Student: The target is the DNA-binding response regulator MtrA, with this sequence: MREPPAMPRSHRQRVKTILVVDDELASAEVLSLILEEEGYRTFCAANGQQGLARVRDVRPHLVVLDYMMPVMNGAEMGAALRASADTRDIRILMNSSLPEDAVRTHFSKYDAFLRKPYNVDVALTLIAKLLNGDQQLR

The starting nanobody, numbered sequentially along its chain, is: QVQLQESGGGLVQAGGSLRLSCAASGNISSIRFIGWYRQAPGKEREFVAAILRSGSTVYADSVKGRFTISRDNAKNTVYLQMNSLKPEDTAVYYCASSFFQYWGQGTQVTVSS

This is the structural model for those sequences.
Amino acid sequence: MREPPAMPRSHRQRVKTILVVDDELASAEVLSLILEEEGYRTFCAANGQQGLARVRDVRPHLVVLDYMMPVMNGAEMGAALRASADTRDIRILMNSSLPEDAVRTHFSKYDAFLRKPYNVDVALTLIAKLLNGDQQLR
Amino acid sequence: QVQLQESGGGLVQAGGSLRLSCAASGNISSIRFIGWYRQAPGKEREFVAAILRSGSTVYADSVKGRFTISRDNAKNTVYLQMNSLKPEDTAVYYCASSFFQYWGQGTQVTVSS
């Protein structure tokens, strides 16, 4: 895991933390590096079980959550996040190669959906909106 | 819409080398990243390598140490140098300028044993 660059003290106090959960770790690393270039602090996990452990450790503001993963899939992790008062308010961006209606049959309590493949600028705009609390998908 | 043109594929014996090119129709230095992906028959597309605007590179574990991604801004092109090729590397290779949204037409790489 690459350490993020140093930031001014006042700016660092407002830095949002994002956890990227995707079993394609190299792709997650690309997104994480792009997000760090945008000023976010990022972490990665390879499945929902690792993702839940990381949530406990780093307390992210947003989880970017793939659906199809081994060990614990995105629906299972998403459900676990919503079940606990400690984690139920974490924003969830579902990022899946499956159509949204297929994902919703298993888990629907996410804040936004981004189907793979996607445009990175669209993803960055959506992530900023989720973290600033301006709009939510109904 | 950014257009991408892959080239450089072909038939090569195991252990051989091949260099793929991804020529972009737009200014490559303004693109956040260019990535290479591949798809073998009957399999899903998988990530191979990416180079970010910053110059940082990322590789899938299956190709680390064998493949090198690089960028030539003057030629508006990203290269994938593939060394020590294995039959398992046989696939259609695609380049993309965003997370899978701007795919090229692909270039076939066939590695014979």

Tutor: Every structure and binding outcome here is a computed prediction rather than a measurement.

Student: Is F99Y, in the binder's CDR3, likely to make it stickier toward the target?

Tutor: No, likely less sticky. F99 nestles among the target's V30, L31, I34, Y118 and V120, and shares a backbone hydrogen bond with Y118. Tyrosine gives all that up and rests against D121 instead. Its hydroxyl probably suits this greasy pocket poorly.

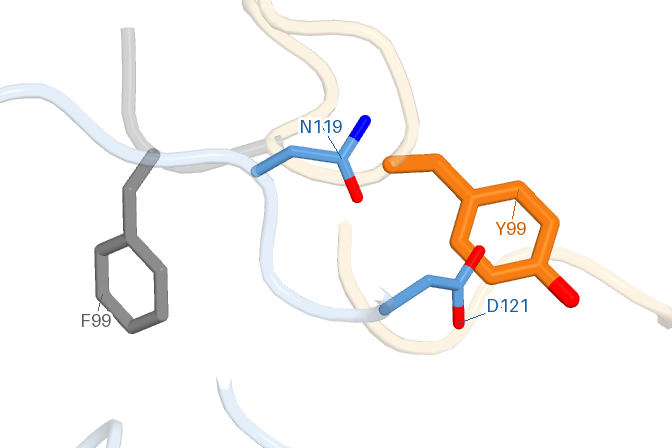
F99Y near target N119 and D121, with the old side chain in gray (overlaid on the new pose), the new one in orange and target residues in blue. Dashes in these pictures mark polar contacts in a single prediction; the discussion ignores those that don't recur across predictions.

Student: Would you expect L52Q, in CDR2, to help the binder engage?

Tutor: No, it should hinder engagement severely. L52 lies against L33 and I34 on a target helix, whereas the glutamine variant cannot be placed reliably on the target. A polar amide is presumably a poor cover for those hydrophobic side chains.

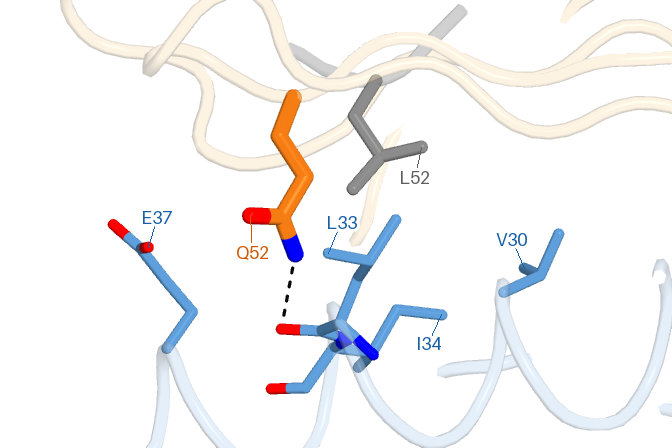
L52Q with target V30, L33, I34 and E37.

Student: Would the CDR3 variant S98N be preferred over the parent sequence?

Tutor: No, neither is predicted to bind better. Serine only grazes the target's Y118, N119 and V120. Asparagine settles against V120, but that brings no clear benefit, so S98 stays.

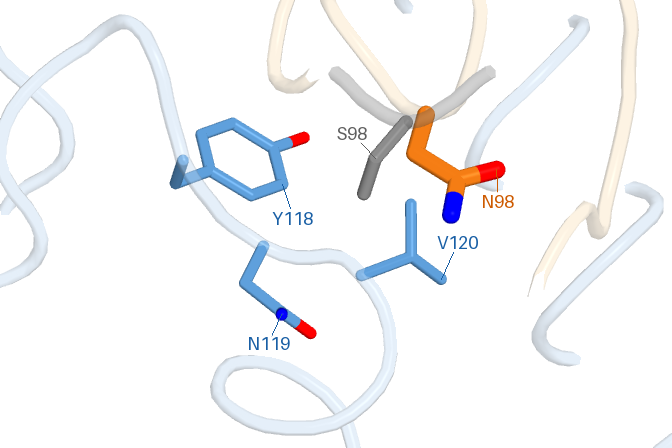
S98N with target Y118, N119 and V120.

Student: How does A50M, in CDR2, change affinity?

Tutor: It probably lowers it sharply. A50 just brushes the target's V30, and with methionine there is no trustworthy model of the complex. I infer that the space beside the helix is too tight for a long side chain.

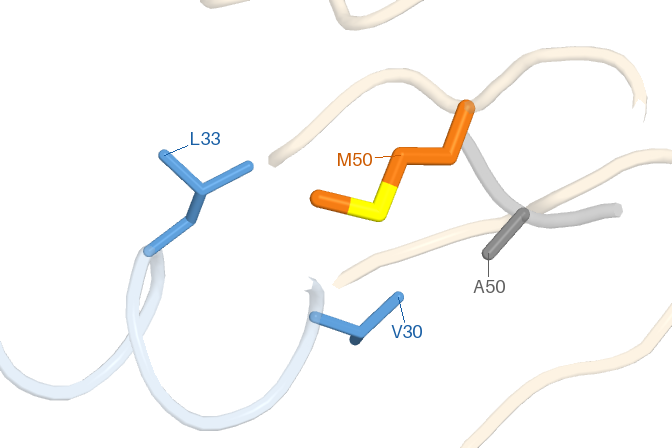
A50M with target V30 and L33.

Student: Is L52F likely to make the binder stickier?

Tutor: No, likely far less sticky. Leucine's fit against the target's L33 and I34 again gives way to an uncertain binding arrangement. Phenylalanine is hydrophobic, so that property alone is not enough, and its broad, rigid ring may be too bulky here.

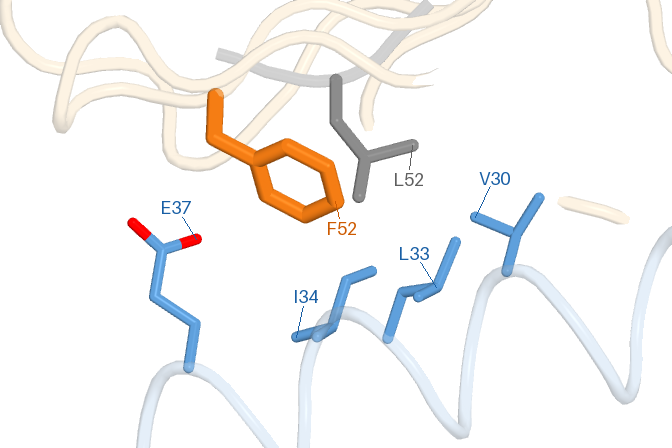
L52F with target V30, L33, I34 and E37.

Student: Would you expect Q101L, in CDR3, to improve engagement?

Tutor: Yes, it should help. Glutamine leans only on the target's N119, while leucine also reaches P117 and Y118 in the same loop. The binder's F100 loses its contact with P117, but a nonpolar side chain at 101 plausibly suits those proline and tyrosine rings well. Q101L joins the parent sequence.

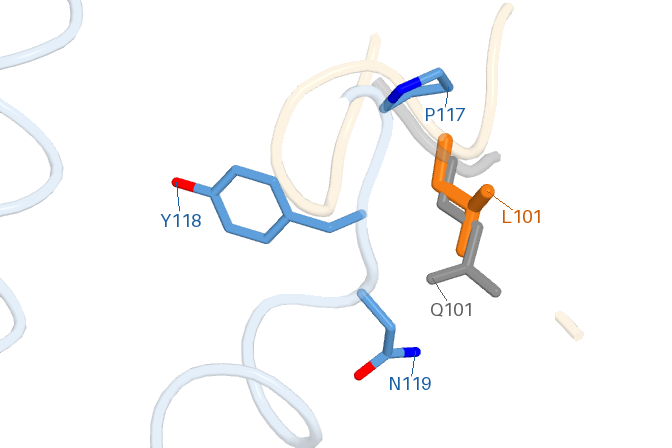
Q101L with target P117, Y118 and N119.

Student: Would S56R, in CDR2, be preferred over this new parent sequence?

Tutor: Yes, it is predicted to bind better. Serine has no lasting contact with the target. Arginine lies along L33 and forms a salt bridge with E36. Its hydrocarbon stem and positive tip seem well matched to a spot where a greasy residue neighbors an acidic one. S56R is carried forward too.

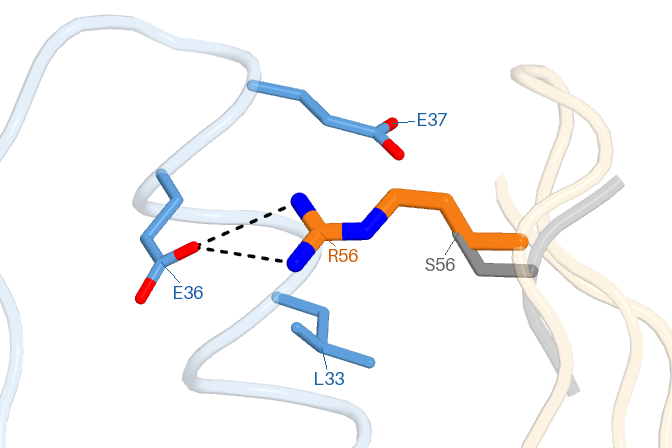
S56R with target L33, E36 and E37.

Student: How does F99V change affinity?

Tutor: It probably lowers it a great deal. In the current parent sequence, F99 spans the target's S27, V30, L31, I34, Y118 and V120, and valine keeps only Y118. The binder shifts, and although its F100 picks up P117 and Y118, its R32 and S98 lose V120 and its L101 loses P117. Valine looks too short to fill the pocket.

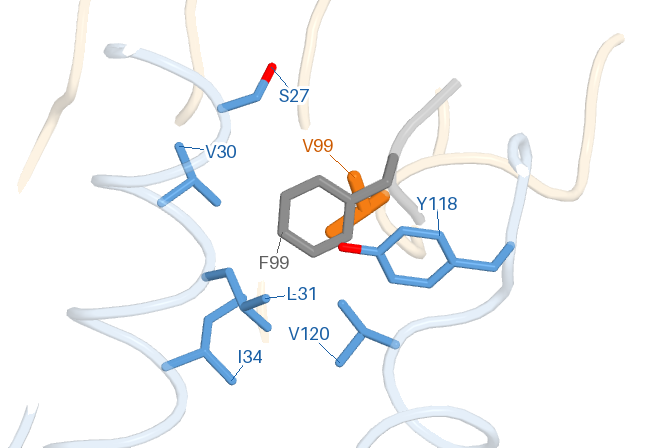
F99V with target S27, V30, L31, I34, Y118 and V120.

Student: Is S98I likely to make the binder stickier?

Tutor: No, likely much less sticky. In this parent sequence, S98 touches the target's N119 and hydrogen-bonds to the V120 backbone, while isoleucine only skims that stretch. The binder's F47 gains V30, but R32 and F99 both lose I34, and L101 loses N119. A bulky, branched residue here may disturb how the neighboring side chains sit.

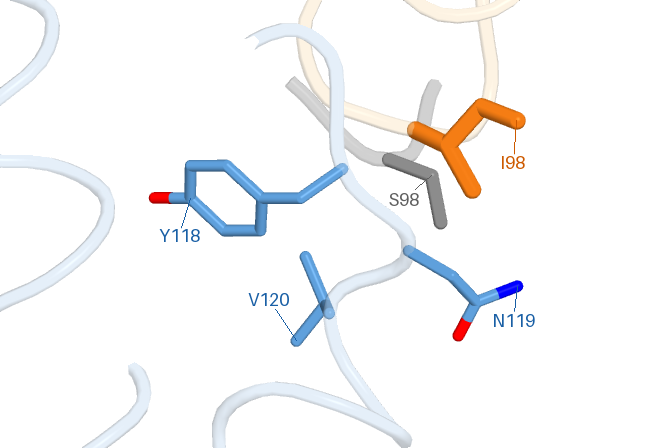
S98I with target Y118, N119 and V120.

Student: Would you expect S54Y, in CDR2, to help?

Tutor: No, predicted engagement seems unaffected. Serine's hydrogen bond to the target's E37 is replaced by tyrosine resting against that glutamate, which the binder's L52 now touches too. The exchange appears roughly even, and S54 stays.

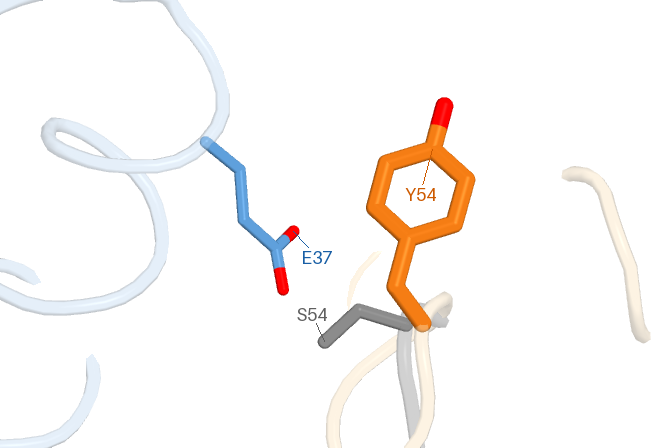
S54Y with target E37.

Student: Would a variant combining R32Y in CDR1 with L52V and S98G be preferred over the parent sequence?

Tutor: Yes, it is predicted to bind better. Y32 keeps arginine's contacts with the target's I34, V120 and L124, and trades salt bridges to E38 and D121 for close contact and a hydrogen bond with D121. V52 keeps L33 and exchanges I34 for E37, while the binder's S54 gains closer contact and a backbone hydrogen bond with E37. G98 gives up serine's N119 contact and its bond to V120.

An aromatic ring may suit the hydrophobic patch at V120, and smaller residues may let the loops settle closer, but no single mutation can take the credit. All three enter the parent sequence.

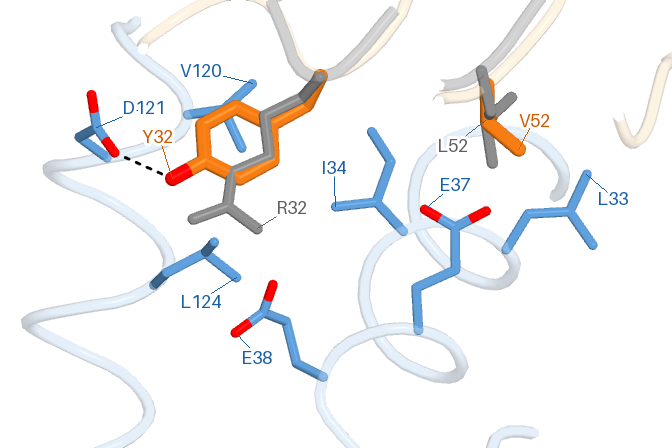
R32Y and L52V with target L33, I34, E37, E38, V120, D121 and L124.

Student: How does Y102R, in CDR3, change affinity?

Tutor: It probably lowers it. Tyrosine is only just in reach of the target's N119, and arginine finds no stable partner. Elsewhere, the binder's F99 loses I34 and L101 loses N119, while F33, F47 and V58 gain V120, V30 and A26, respectively. Direct contacts at 102 hardly explain the result, though tyrosine may help support CDR3.

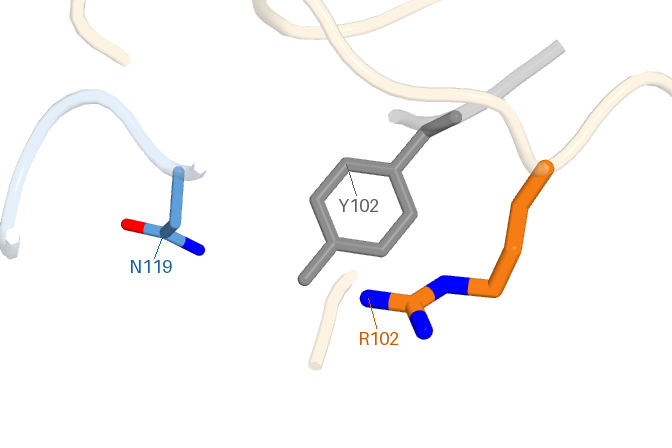
Y102R with target N119.

Student: Are R53K in CDR2, F99L and L101H together likely to make the binder stickier?

Tutor: No, likely far less sticky. K53 adds a backbone hydrogen bond to the target's E37, which arginine only grazes. However, L99 holds just Y118 and V120, losing the helix from S27 to I34, and H101 keeps Y118 but loses P117 and N119. The thinner CDR3 contact is a plausible cause, though the mutations' shares cannot be separated here.

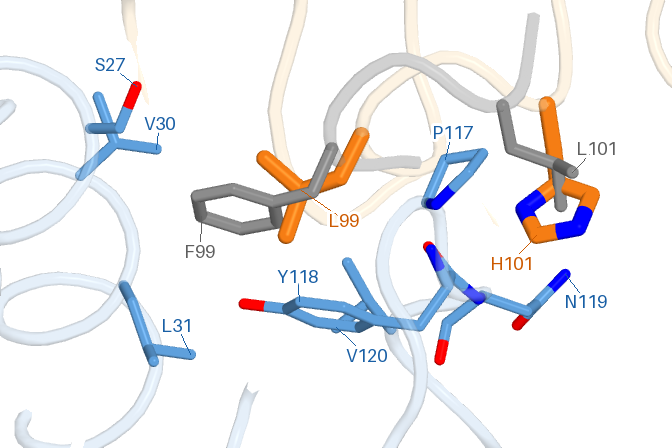
F99L and L101H with target S27, V30, L31, P117, Y118, N119 and V120.

Student: Would you expect S30I in CDR1, combined with R56T and L101Q, to help?

Tutor: No, it should hinder engagement. Binder residue 30 stays at the fringe near the target's D121 either way. T56 keeps L33 but loses the E36 salt bridge, and Q101 merely skims the loop that leucine covers. The binder's Y32 also loses its hydrogen bond to D121, and V58 loses V30. Removing R56 and L101 probably matters, since each improves the prediction when introduced alone.

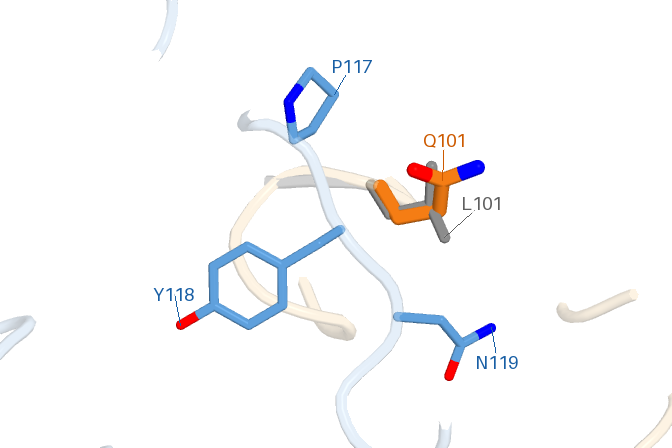
L101Q with target P117, Y118 and N119.

Student: Would R53K alone be preferred over the parent sequence?

Tutor: No, neither is predicted to bind better. Both positive side chains make only glancing contact with the target's E37, so R53 stays. This suggests that the large loss in the earlier combination comes from F99L, L101H or both.

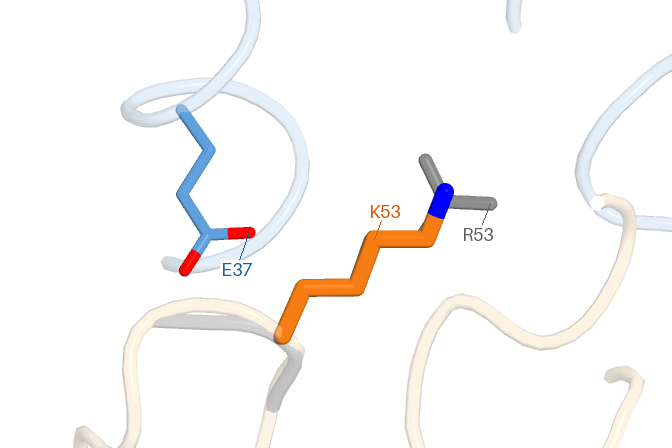
R53K with target E37.

Student: How do V52L, G98N and F100G together change affinity?

Tutor: They probably lower it. L52 keeps the target's L33 and returns from E37 to I34, while the binder's S54 loses its close contact and backbone hydrogen bond with E37. N98 rests against V120, which glycine only brushes. F100 has just faint contact with S27 and P117, and G100 stays faintly in touch with P117. The looser hold on E37 or a floppier CDR3 could be responsible, but neither is isolated.

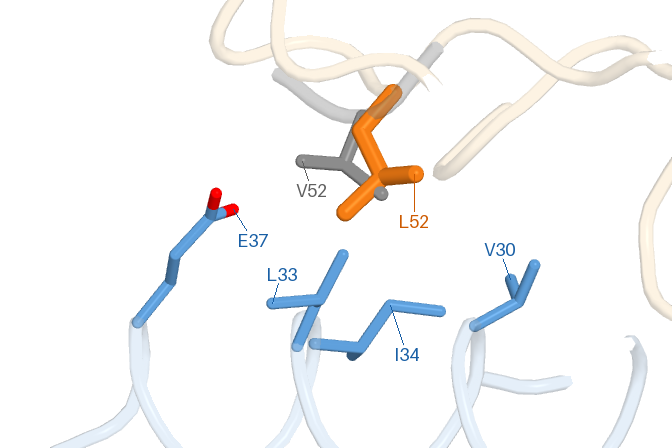
V52L with target V30, L33, I34 and E37.

Student: Is S54H likely to make the binder stickier?

Tutor: No, binding is likely unchanged. Histidine keeps the backbone hydrogen bond and close contact with the target's E37, losing only serine's side-chain hydrogen bond. As with tyrosine, that bond seems dispensable, and the parent sequence stays as it is.

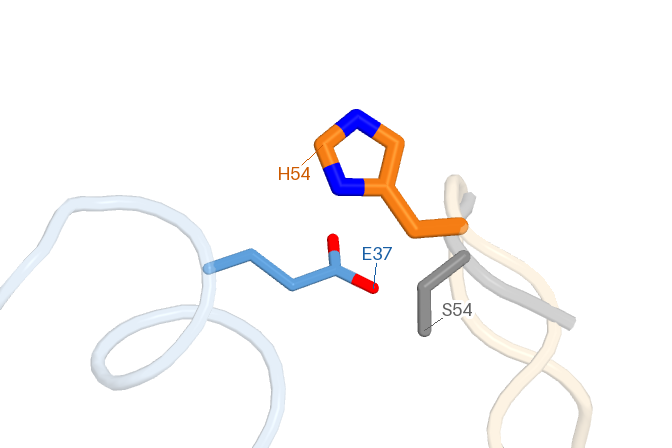
S54H with target E37.

Student: Would you expect L101V to help the binder engage?

Tutor: No, predicted engagement seems unaffected. Valine loses the target's N119 but still covers P117 and Y118, which suggests that nonpolar contact with those rings is what counts. L101 is retained.

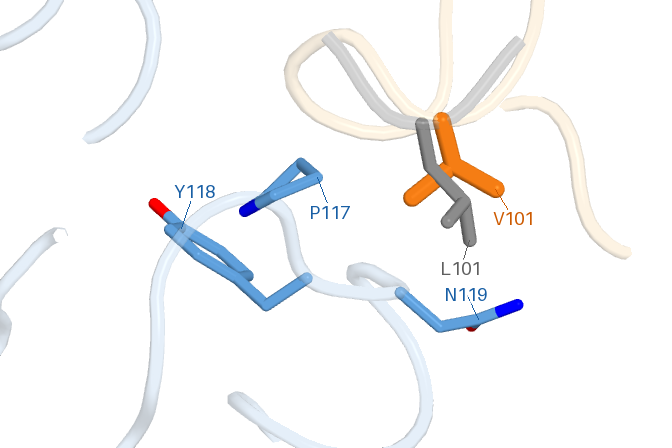
L101V with target P117, Y118 and N119.

Student: Which design comes out best overall?

Tutor: The one carrying R32Y, L52V, S56R, S98G and Q101L. It is predicted to bind far better than the starting nanobody, and its interface is modelled with confidence. Its sequence is: QVQLQESGGGLVQAGGSLRLSCAASGNISSIYFIGWYRQAPGKEREFVAAIVRSGRTVYADSVKGRFTISRDNAKNTVYLQMNSLKPEDTAVYYCASGFFLYWGQGTQVTVSS

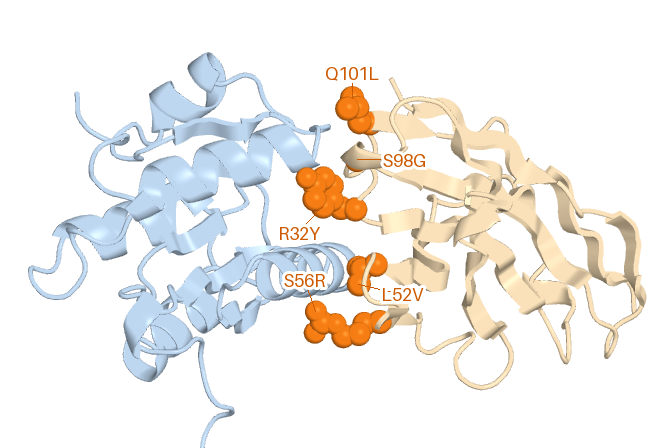
The whole final complex, with the target in pale blue, the binder in pale orange and side chains that differ from the start as orange spheres.

Student: What does this target want from a binder?

Tutor: The predictions favor hydrophobic coverage of the target's helix around V30, L33 and I34 and of the stretch from P117 to L124, with polar partners for the acidic residues alongside. Phenylalanine at binder position 99 bridges the two regions, and every replacement tried there, alone or in combination, is expected to weaken binding. The binder's F33, F47 and V58 add contact along the helix, although none is varied.

They also favor leucine or valine at 101 against the target's P117 and Y118, and arginine at 56 to cover L33 and pair with E36. Tyrosine at 32, valine at 52 and glycine at 98 are favored as a set, with the tyrosine covering the V120 patch and hydrogen-bonding to D121. Position 54, beside E37, accepts serine, tyrosine or histidine, and 53 takes arginine or lysine.

The changes to avoid, according to the predictions, are a long side chain at 50, a polar amide or aromatic ring at 52, isoleucine at 98, a return to glutamine at 101, and arginine in place of the binder's Y102.